Designing an antibody Fv against a rhodanese domain

The starting design is an antibody Fv set against a rhodanese domain-containing protein from Bdellovibrionales, with both variable domains touching the target's helices and loops. All structures and binding changes here are computational predictions, not measurements.

Target sequence: MILTVGLFQLESLALASAPHQFFDLRLQPMALPSARVQACLDRAQVVDSHFLMQHLENFKIGVYEPIILVCEDGRLSNSAALDLANKGYEQVYVVEGGTDGLLREADDFSSSGNIM

Starting design: VH: DVQLQESGPSLVKPSQTLSLTCSVTGDLRYVRDLSWIRKFPGNRLEYMGYVFENGTTNYNPSLKSRISITRDTSKNQYYLDLNSVTTEDTATYYCANLSYVYWGQGTLVTVSA VL: DIVLTQSPATLSVTPGNSVSLSCRASQSVDDELHWYQQKSHESPRLLIKYADMKLSGIPSRFSGSGSGTDFTLSINSVETEDFGMYFCQQREDDPITFGGGTKLEIK

Here is the predicted structure of the unmutated complex.
Amino acid sequence: MILTVGLFQLESLALASAPHQFFDLRLQPMALPSARVQACLDRAQVVDSHFLMQHLENFKIGVYEPIILVCEDGRLSNSAALDLANKGYEQVYVVEGGTDGLLREADDFSSSGNIM
Amino acid sequence: DVQLQESGPSLVKPSQTLSLTCSVTGDLRYVRDLSWIRKFPGNRLEYMGYVFENGTTNYNPSLKSRISITRDTSKNQYYLDLNSVTTEDTATYYCANLSYVYWGQGTLVTVSA
Amino acid sequence: DIVLTQSPATLSVTPGNSVSLSCRASQSVDDELHWYQQKSHESPRLLIKYADMKLSGIPSRFSGSGSGTDFTLSINSVETEDFGMYFCQQREDDPITFGGGTKLEIK
Repeated sequence: MILTVGLFQLESLALASAPHQFFDLRLQPMALPSARVQACLDRAQVVDSHFLMQHLENFKIGVYEPIILVCEDGRLSNSAALDLANKGYEQVYVVEGGTDGLLREADDFSSSGNIM
Repeated sequence: DVQLQESGPSLVKPSQTLSLTCSVTGDLRYVRDLSWIRKFPGNRLEYMGYVFENGTTNYNPSLKSRISITRDTSKNQYYLDLNSVTTEDTATYYCANLSYVYWGQGTLVTVSA
Repeated sequence: DIVLTQSPATLSVTPGNSVSLSCRASQSVDDELHWYQQKSHESPRLLIKYADMKLSGIPSRFSGSGSGTDFTLSINSVETEDFGMYFCQQREDDPITFGGGTKLEIK
């Protein structure tokens, strides 16, 4: 069972300074057309999905650490999350709908009217 | 936006060391590791090795005794050294990030007496 | 080393027709099979990762399929800009290896 996070949860983690690992697994990492979403992605470390496990071992990131994964549409990060869970990682989260989803959430807030 | 560019000599004599530099400019968040690949005459591509963000390396076993890949993070530069070259090392040399999305334009190195 | 055998070595096609390029691995590479295009005097361009995941900006006429040992790159309605070399690459087992390439040329 894969737990998901969205734009609010990512921003809340930053405001609370909560410890977590955040990896950007996009097939083609590039700047995003939303400053709000880009600010979230600025906190992620870009890692190719193939090298994620090696990265975790090299930087001694343990199985109890909260890990958040993002890709373009959520499918690659869901696959990676399942692999980590099978290897004993206990707190793995996926950005629902990937960066595409985050961009839609940011547009919805703008379209919904008043500033929070 | 990220740009990679190879530089170094275009002609090297047999038994010498081939030394190349890959310079990375633009948004460095998208290139934190680097791979070297070469293309021989006849269109055969060969993975040479890579260096991770933390400085650890992985080398093609066929080159392991001759290859060294290093980095200088203060200059955003990566280096390839290939020792004891022969004419069989004549190739176009590319640098690329580990996702292989960002590539340099390539530099032809000819090994000739 | 995992050997990737690409066939045919050369594929001559009239623009507008469709083609399929084959890549066969000497042992399973699961979905760690990636496709590149390289035109004359250019760097390799990554088209498809993980057998079937197309990168942003790659035309819809390109698609990838397969798993394990048999992989296919398909180009529907080839355009003149598509001519060049196509390579497959595996990353399942070290060292990373490339196929010998298929040259796509005008008939």

Numbering runs sequentially along each chain rather than by an antibody scheme. Binder residues carry VH or VL, and unprefixed residues belong to the target. VH Y50, F52 and L98 gather around F51, while VL K49 and R91 pair with D48. Farther out, VH R29 pairs with D42 and VH Y30 lies against the P29 loop.

The first candidate combines VH F52->L in CDR-H2 with VL L55->R in CDR-L2. The phenylalanine rests on F51 and Q54, the leucine on Q28. The pair appears to impair predicted binding. The arginine hydrogen-bonds to Q28, but VL S56 loses its bond there, and VH L52 no longer reaches F51. The lost aromatic contact may outweigh the new bond.

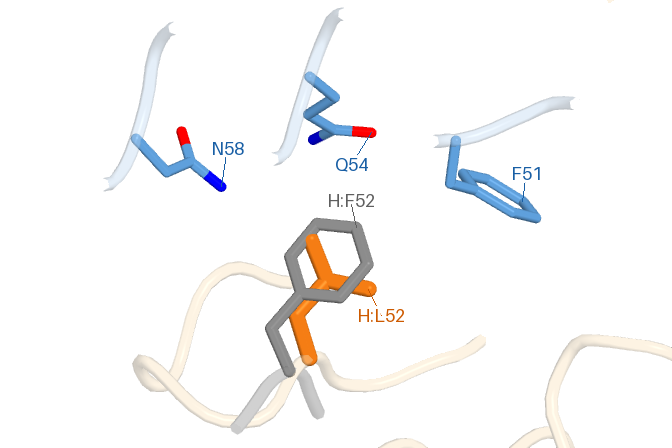
VH F52->L beside target F51, Q54 and N58, with the old side chain gray, the new one orange and target residues blue. Only one of the repeated predictions is pictured each time, with dashes for its possible hydrogen bonds; only those that persist from model to model count as bonds in the text.

Next, VH F52->L is paired with VL E32->D in CDR-L1, where the glutamate touches and hydrogen-bonds to H50. The computed result is a loss relative to the running best, still the starting design. VH L52 only grazes Q54 and N58, and VL D32 hardly meets H50. Both replacements probably lack the necessary reach.

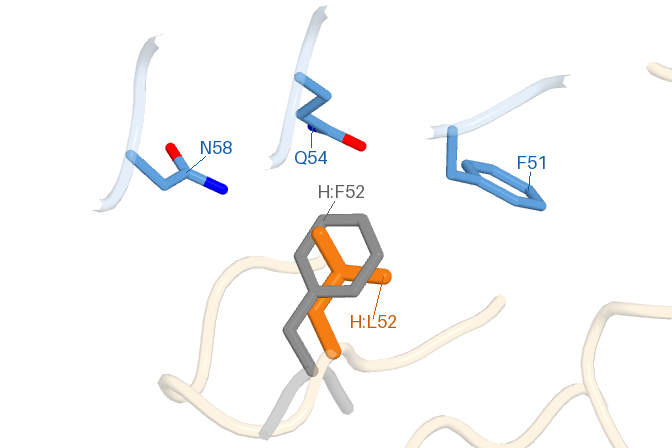
VH F52->L with target F51, Q54 and N58.

VH N54->D changes a CDR-H2 residue lying against F59, and VL I96->F changes a CDR-L3 residue with no steady contact. Together they leave a stronger predicted binder, which becomes the running best. The aspartate keeps F59 and hydrogen-bonds to N58, the new ring reaches F51, and VH E53 gains a bond to H55. Either substitution could be responsible.

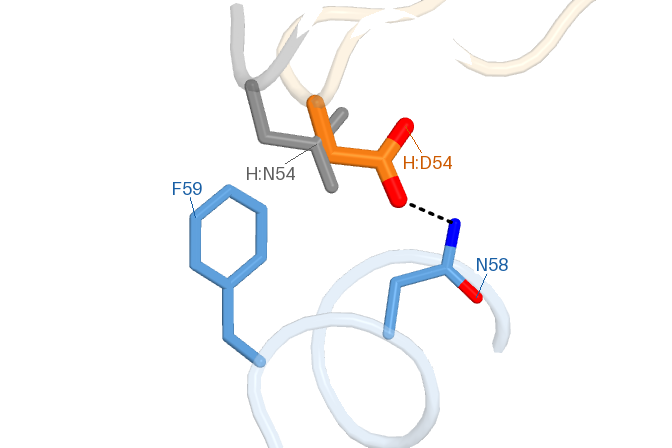
VH N54->D with target N58 and F59.

VL L55->K replaces the leucine against Q28, alongside VL R91->H in CDR-L3. That arginine forms a salt bridge with D48, lies against H50 and hydrogen-bonds to it through the backbone. The modelled consequence for complex formation is a loss. The histidine keeps the H50 contacts and the lysine still meets Q28, but the salt bridge disappears, a plausible cost. VL M53 and S56 also lose contacts.

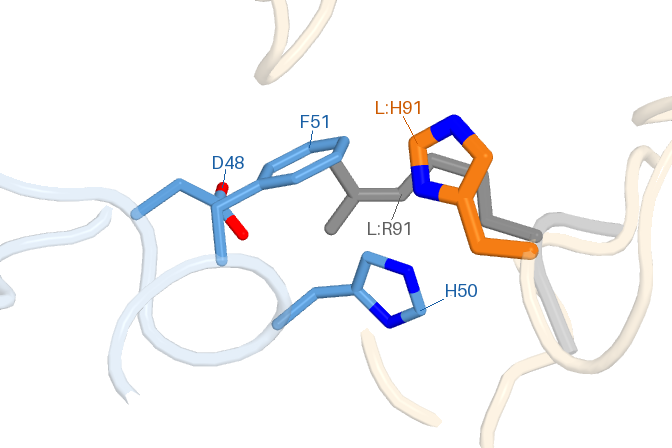
VL R91->H with target D48, H50 and F51.

The next candidate carries VH E53->Y and VL Y50->H, both in second CDRs. The glutamate bonds to Q45 and H55 and touches F59; the tyrosine covers L27 and L76 and bonds to D48 and the H50 backbone. This binder is predicted to engage more tightly and becomes the running best. VH Y53 keeps the H55 bond and rests on H55 and F59, likely good neighbours for a ring. VL H50 retains only L76 and adds a bond to S49, while VH R32 gains one to the V46 backbone. The substitutions' separate effects are unknown.

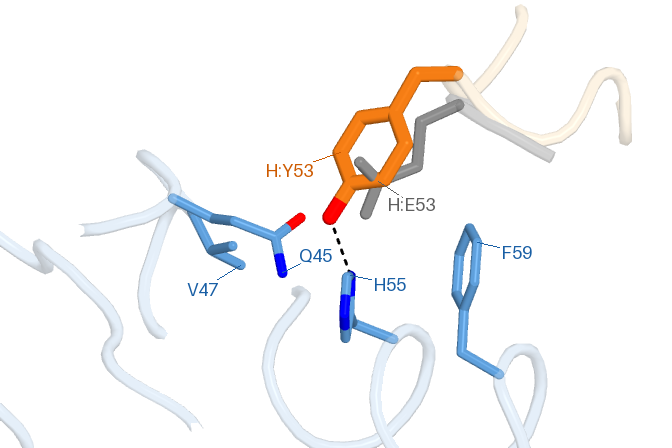
VH E53->Y with target Q45, V47, H55 and F59.

VH Y102->L replaces a CDR-H3 tyrosine bonded to the P29 backbone, and VL R91->V replaces the arginine at D48 and H50. Predicted binding deteriorates. The leucine finds no steady partner, the valine keeps only the backbone bond, and VL E32 loses H50. Neither hydrocarbon side chain can supply the missing polar contacts, which probably matters.

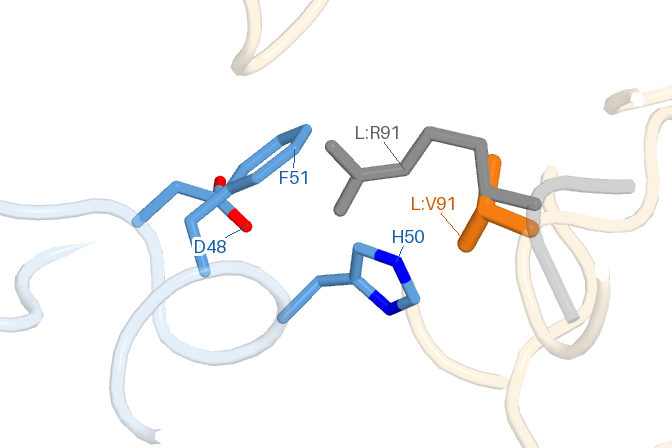
VL R91->V with target D48, H50 and F51.

VH L98->M, at the CDR-H3 contact with F51, comes with VL R91->K, again at D48 and H50. These conservative substitutions appear to weaken modelled binding. Methionine still meets F51, and lysine preserves the salt bridge and backbone bond but no longer lies against H50. Charge alone may be insufficient here, since lysine lacks arginine's flat end group.

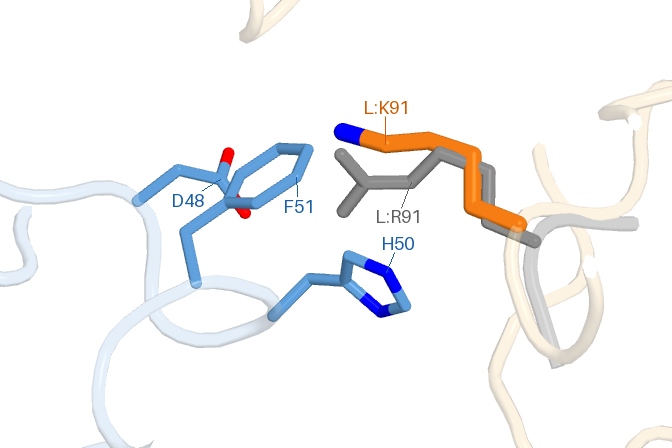
VL R91->K with target D48, H50 and F51.

Another candidate combines VH R29->K, at the CDR-H1 salt bridge to D42, with VL H50->Y, at S49 and L76, and VL R91->Y, at D48 and H50. The computed result is rough parity, and the running best stays. The lysine keeps D42 and adds a bond to the L41 backbone, while VL Y50 recovers its earlier contacts. VL Y91 lies against H50 and F51 without a salt bridge, and VL E32 loses some H50 contact. Gains and losses may cancel.

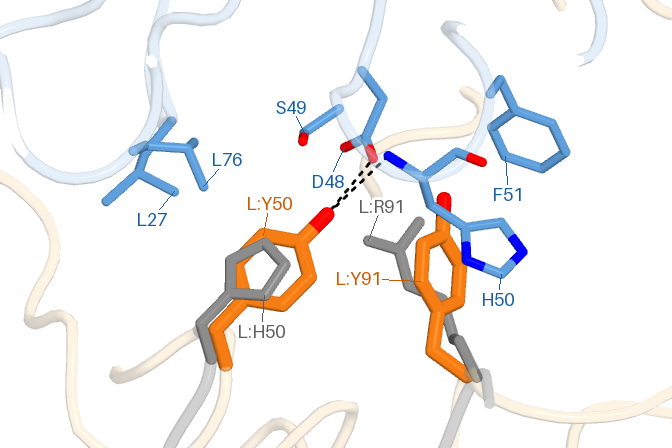
VL H50->Y and VL R91->Y with target L27, D48, S49, H50, F51 and L76.

VH Y30->F alters the CDR-H1 ring against P29, M30 and V46, while VL R91->L replaces the partner of D48 and H50. The pair leaves a weaker predicted binder. Phenylalanine keeps the ring's contacts, but leucine retains only the backbone bond, and VL E32 again loses packing against H50. The resemblance to the valine candidate points tentatively to VL position 91.

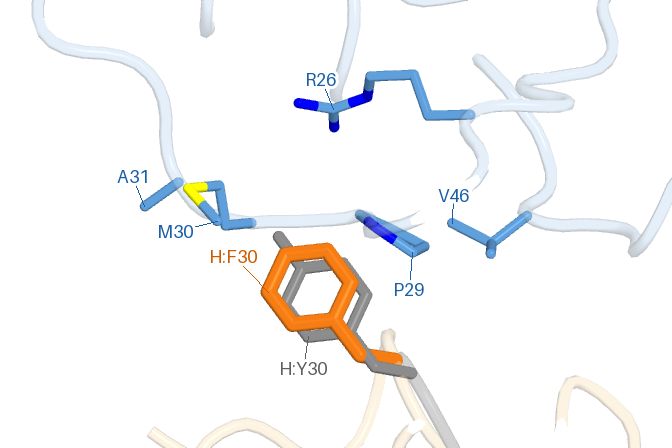
VH Y30->F with target R26, P29, M30, A31 and V46.

VH D54->L replaces the aspartate at N58 and F59, and VL L55->Y replaces a leucine now resting on L27. The consequence for complex formation is a large predicted loss. The model cannot place this binder reliably, so there are no new contacts to explain the result.

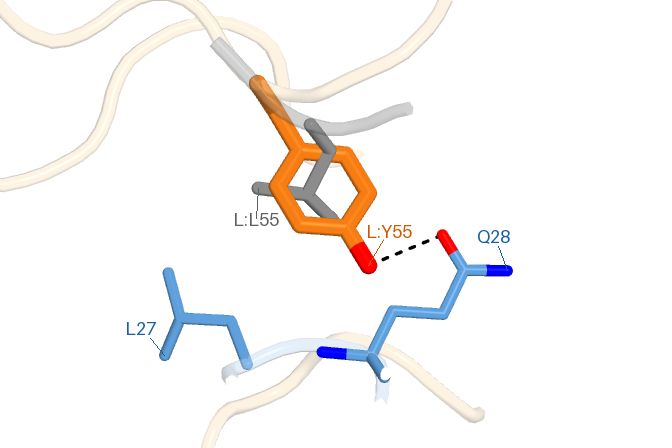
VL L55->Y with target L27 and Q28.

VH R32->P removes the CDR-H1 arginine bonded to the V46 backbone. With it come VH T56->Y, where the CDR-H2 threonine only brushes Q54 and N58, and VL H50->Y, at S49 and L76. This binder is expected to engage about as tightly as the running best, which stays. Proline scarcely meets the target, VH Y56 rests on Q54, and VL Y50 regains its wider contacts. VH F52 and Y53 now reach V47, perhaps compensating for the arginine's bond.

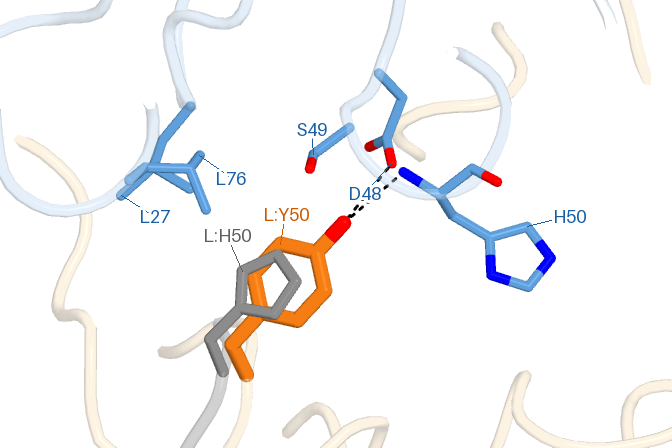
VL H50->Y with target L27, D48, S49, H50 and L76.

VH R29->I, VH Y30->W and VH T56->G change, respectively, the partner of D42, the ring against P29, M30 and V46, and the faint contact with Q54 and N58. Computed binding deteriorates. Tryptophan covers the same residues as tyrosine, but isoleucine and glycine hold nothing steadily. The missing salt bridge is a likely contributor.

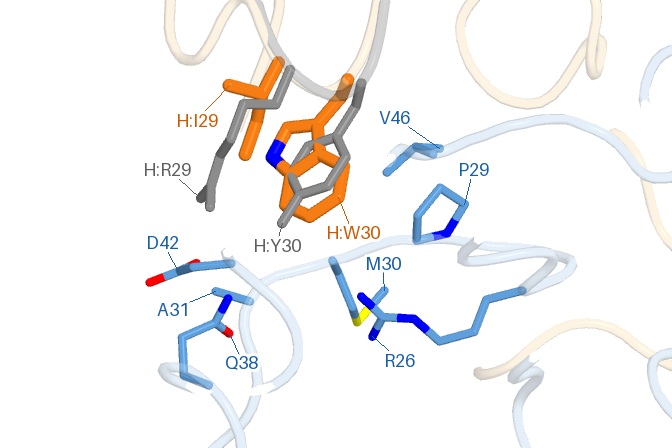
VH Y30->W and VH R29->I with target P29, M30, D42 and V46.

VH R32->L, at the V46 backbone bond, is combined with VH L98->F, at F51. The pair appears to impair predicted binding severely. The leucine meets V47 and the phenylalanine spreads over D48, H50 and F51, yet VH Y30 loses M30, VH D54 loses F59 and VH Y102 loses P29. A bulky central ring may push the surrounding loops out of place.

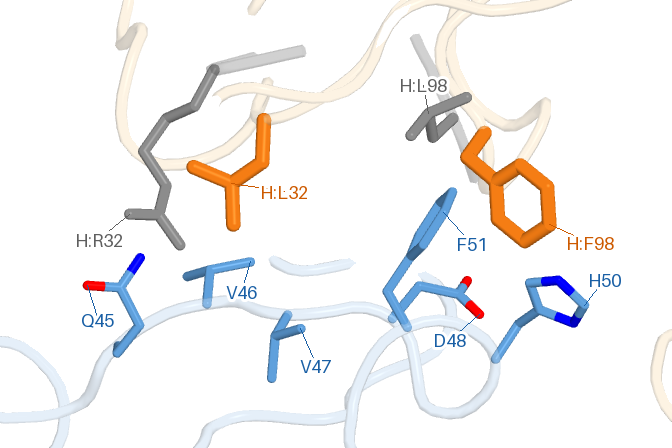
VH R32->L and VH L98->F with target V46, V47, D48, H50 and F51.

VH F52->L, at F51 and Q54, now accompanies VL R91->Y, at D48 and H50, and VL M53->L, whose CDR-L2 methionine touches L27, R75 and L76. The modelled result is a large loss relative to the running best. VL Y91 bonds to D48 and covers H50 and F51, but the leucines give up F51 and L76. VH R32 also loses V46, and VH Y53 loses H55. These scattered losses probably overwhelm the tyrosine's contacts.

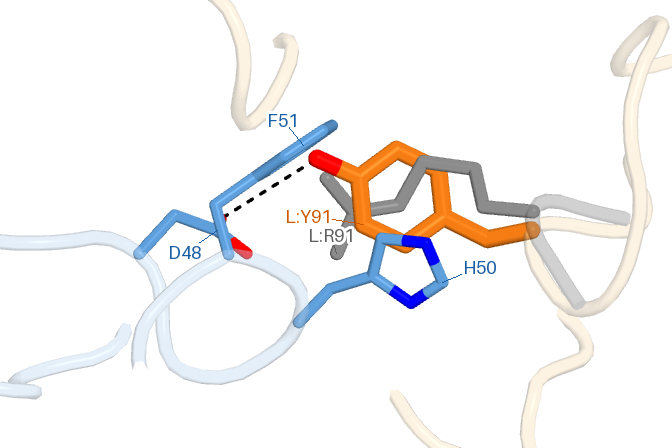
VL R91->Y with target D48, H50 and F51.

VH R32->P, at the V46 backbone, is combined with VL H50->Y, at S49 and L76, and VL R91->Y, at D48 and H50. The combination leaves a stronger predicted binder and becomes the running best. Both tyrosines hydrogen-bond to D48, with VL Y50 covering L27 and L76 and VL Y91 covering H50 and F51. Proline itself contributes little contact, but VH F52 and Y53 reach V47, while VL S56 loses its Q28 bond. Each substitution has appeared in a candidate that made no headway, so the benefit seems to depend on their company.

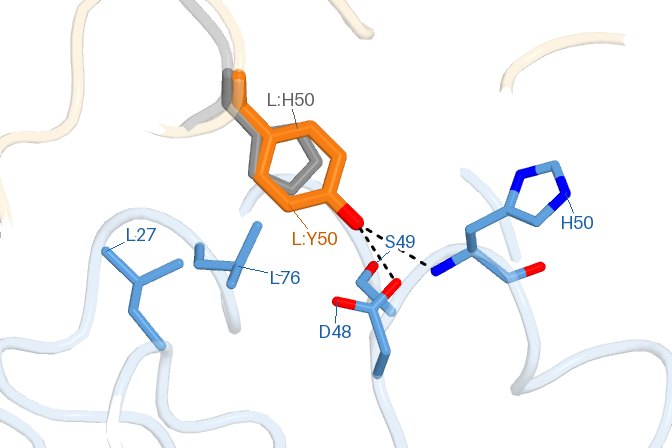
VL H50->Y with target L27, D48, S49, H50 and L76.

This candidate is the overall best, with a confidently modelled interface and far better predicted binding than the start. It carries VH R32->P, E53->Y and N54->D, plus VL R91->Y and I96->F. VL position 50 is back to its original tyrosine.

Final design: VH: DVQLQESGPSLVKPSQTLSLTCSVTGDLRYVPDLSWIRKFPGNRLEYMGYVFYDGTTNYNPSLKSRISITRDTSKNQYYLDLNSVTTEDTATYYCANLSYVYWGQGTLVTVSA VL: DIVLTQSPATLSVTPGNSVSLSCRASQSVDDELHWYQQKSHESPRLLIKYADMKLSGIPSRFSGSGSGTDFTLSINSVETEDFGMYFCQQYEDDPFTFGGGTKLEIK

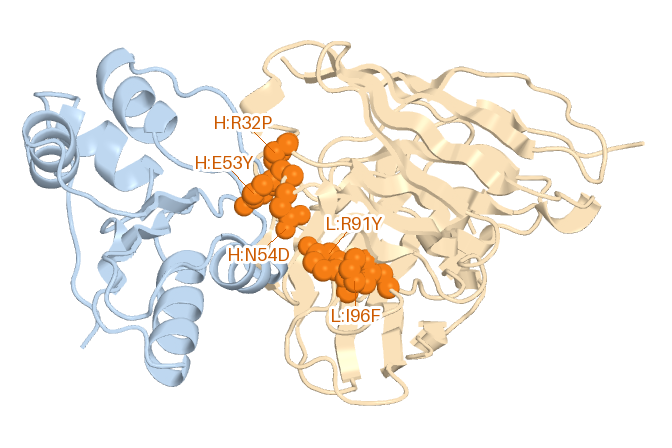
The whole final complex, with the target pale blue, the binder pale orange and side chains that differ from the start as orange spheres.

The predictions favor enclosing F51 with aromatic rings at VH 50, VH 52, VL 91 and VL 96, beside a modest leucine at VH 98. Around D48 and H50, they favor VL K49 for charge, VL E32 for reach, and side chains at VL 50 and 91 that can both pack and hydrogen-bond. Tyrosine serves at both, and arginine is workable at VL 91.

Toward the edges, the favored design places VH Y53 against H55 and F59, VH D54 at N58, a positive charge at VH 29 for D42, and VH Y30 and Y102 along the P29 loop. Since substitutions always come in groups, the cautions are inferences: avoid leucine at VH 52, extra bulk at VH 98, aliphatic residues at VL 91, and trading the polar contacts of VH 29, 54 or 102 for hydrocarbon.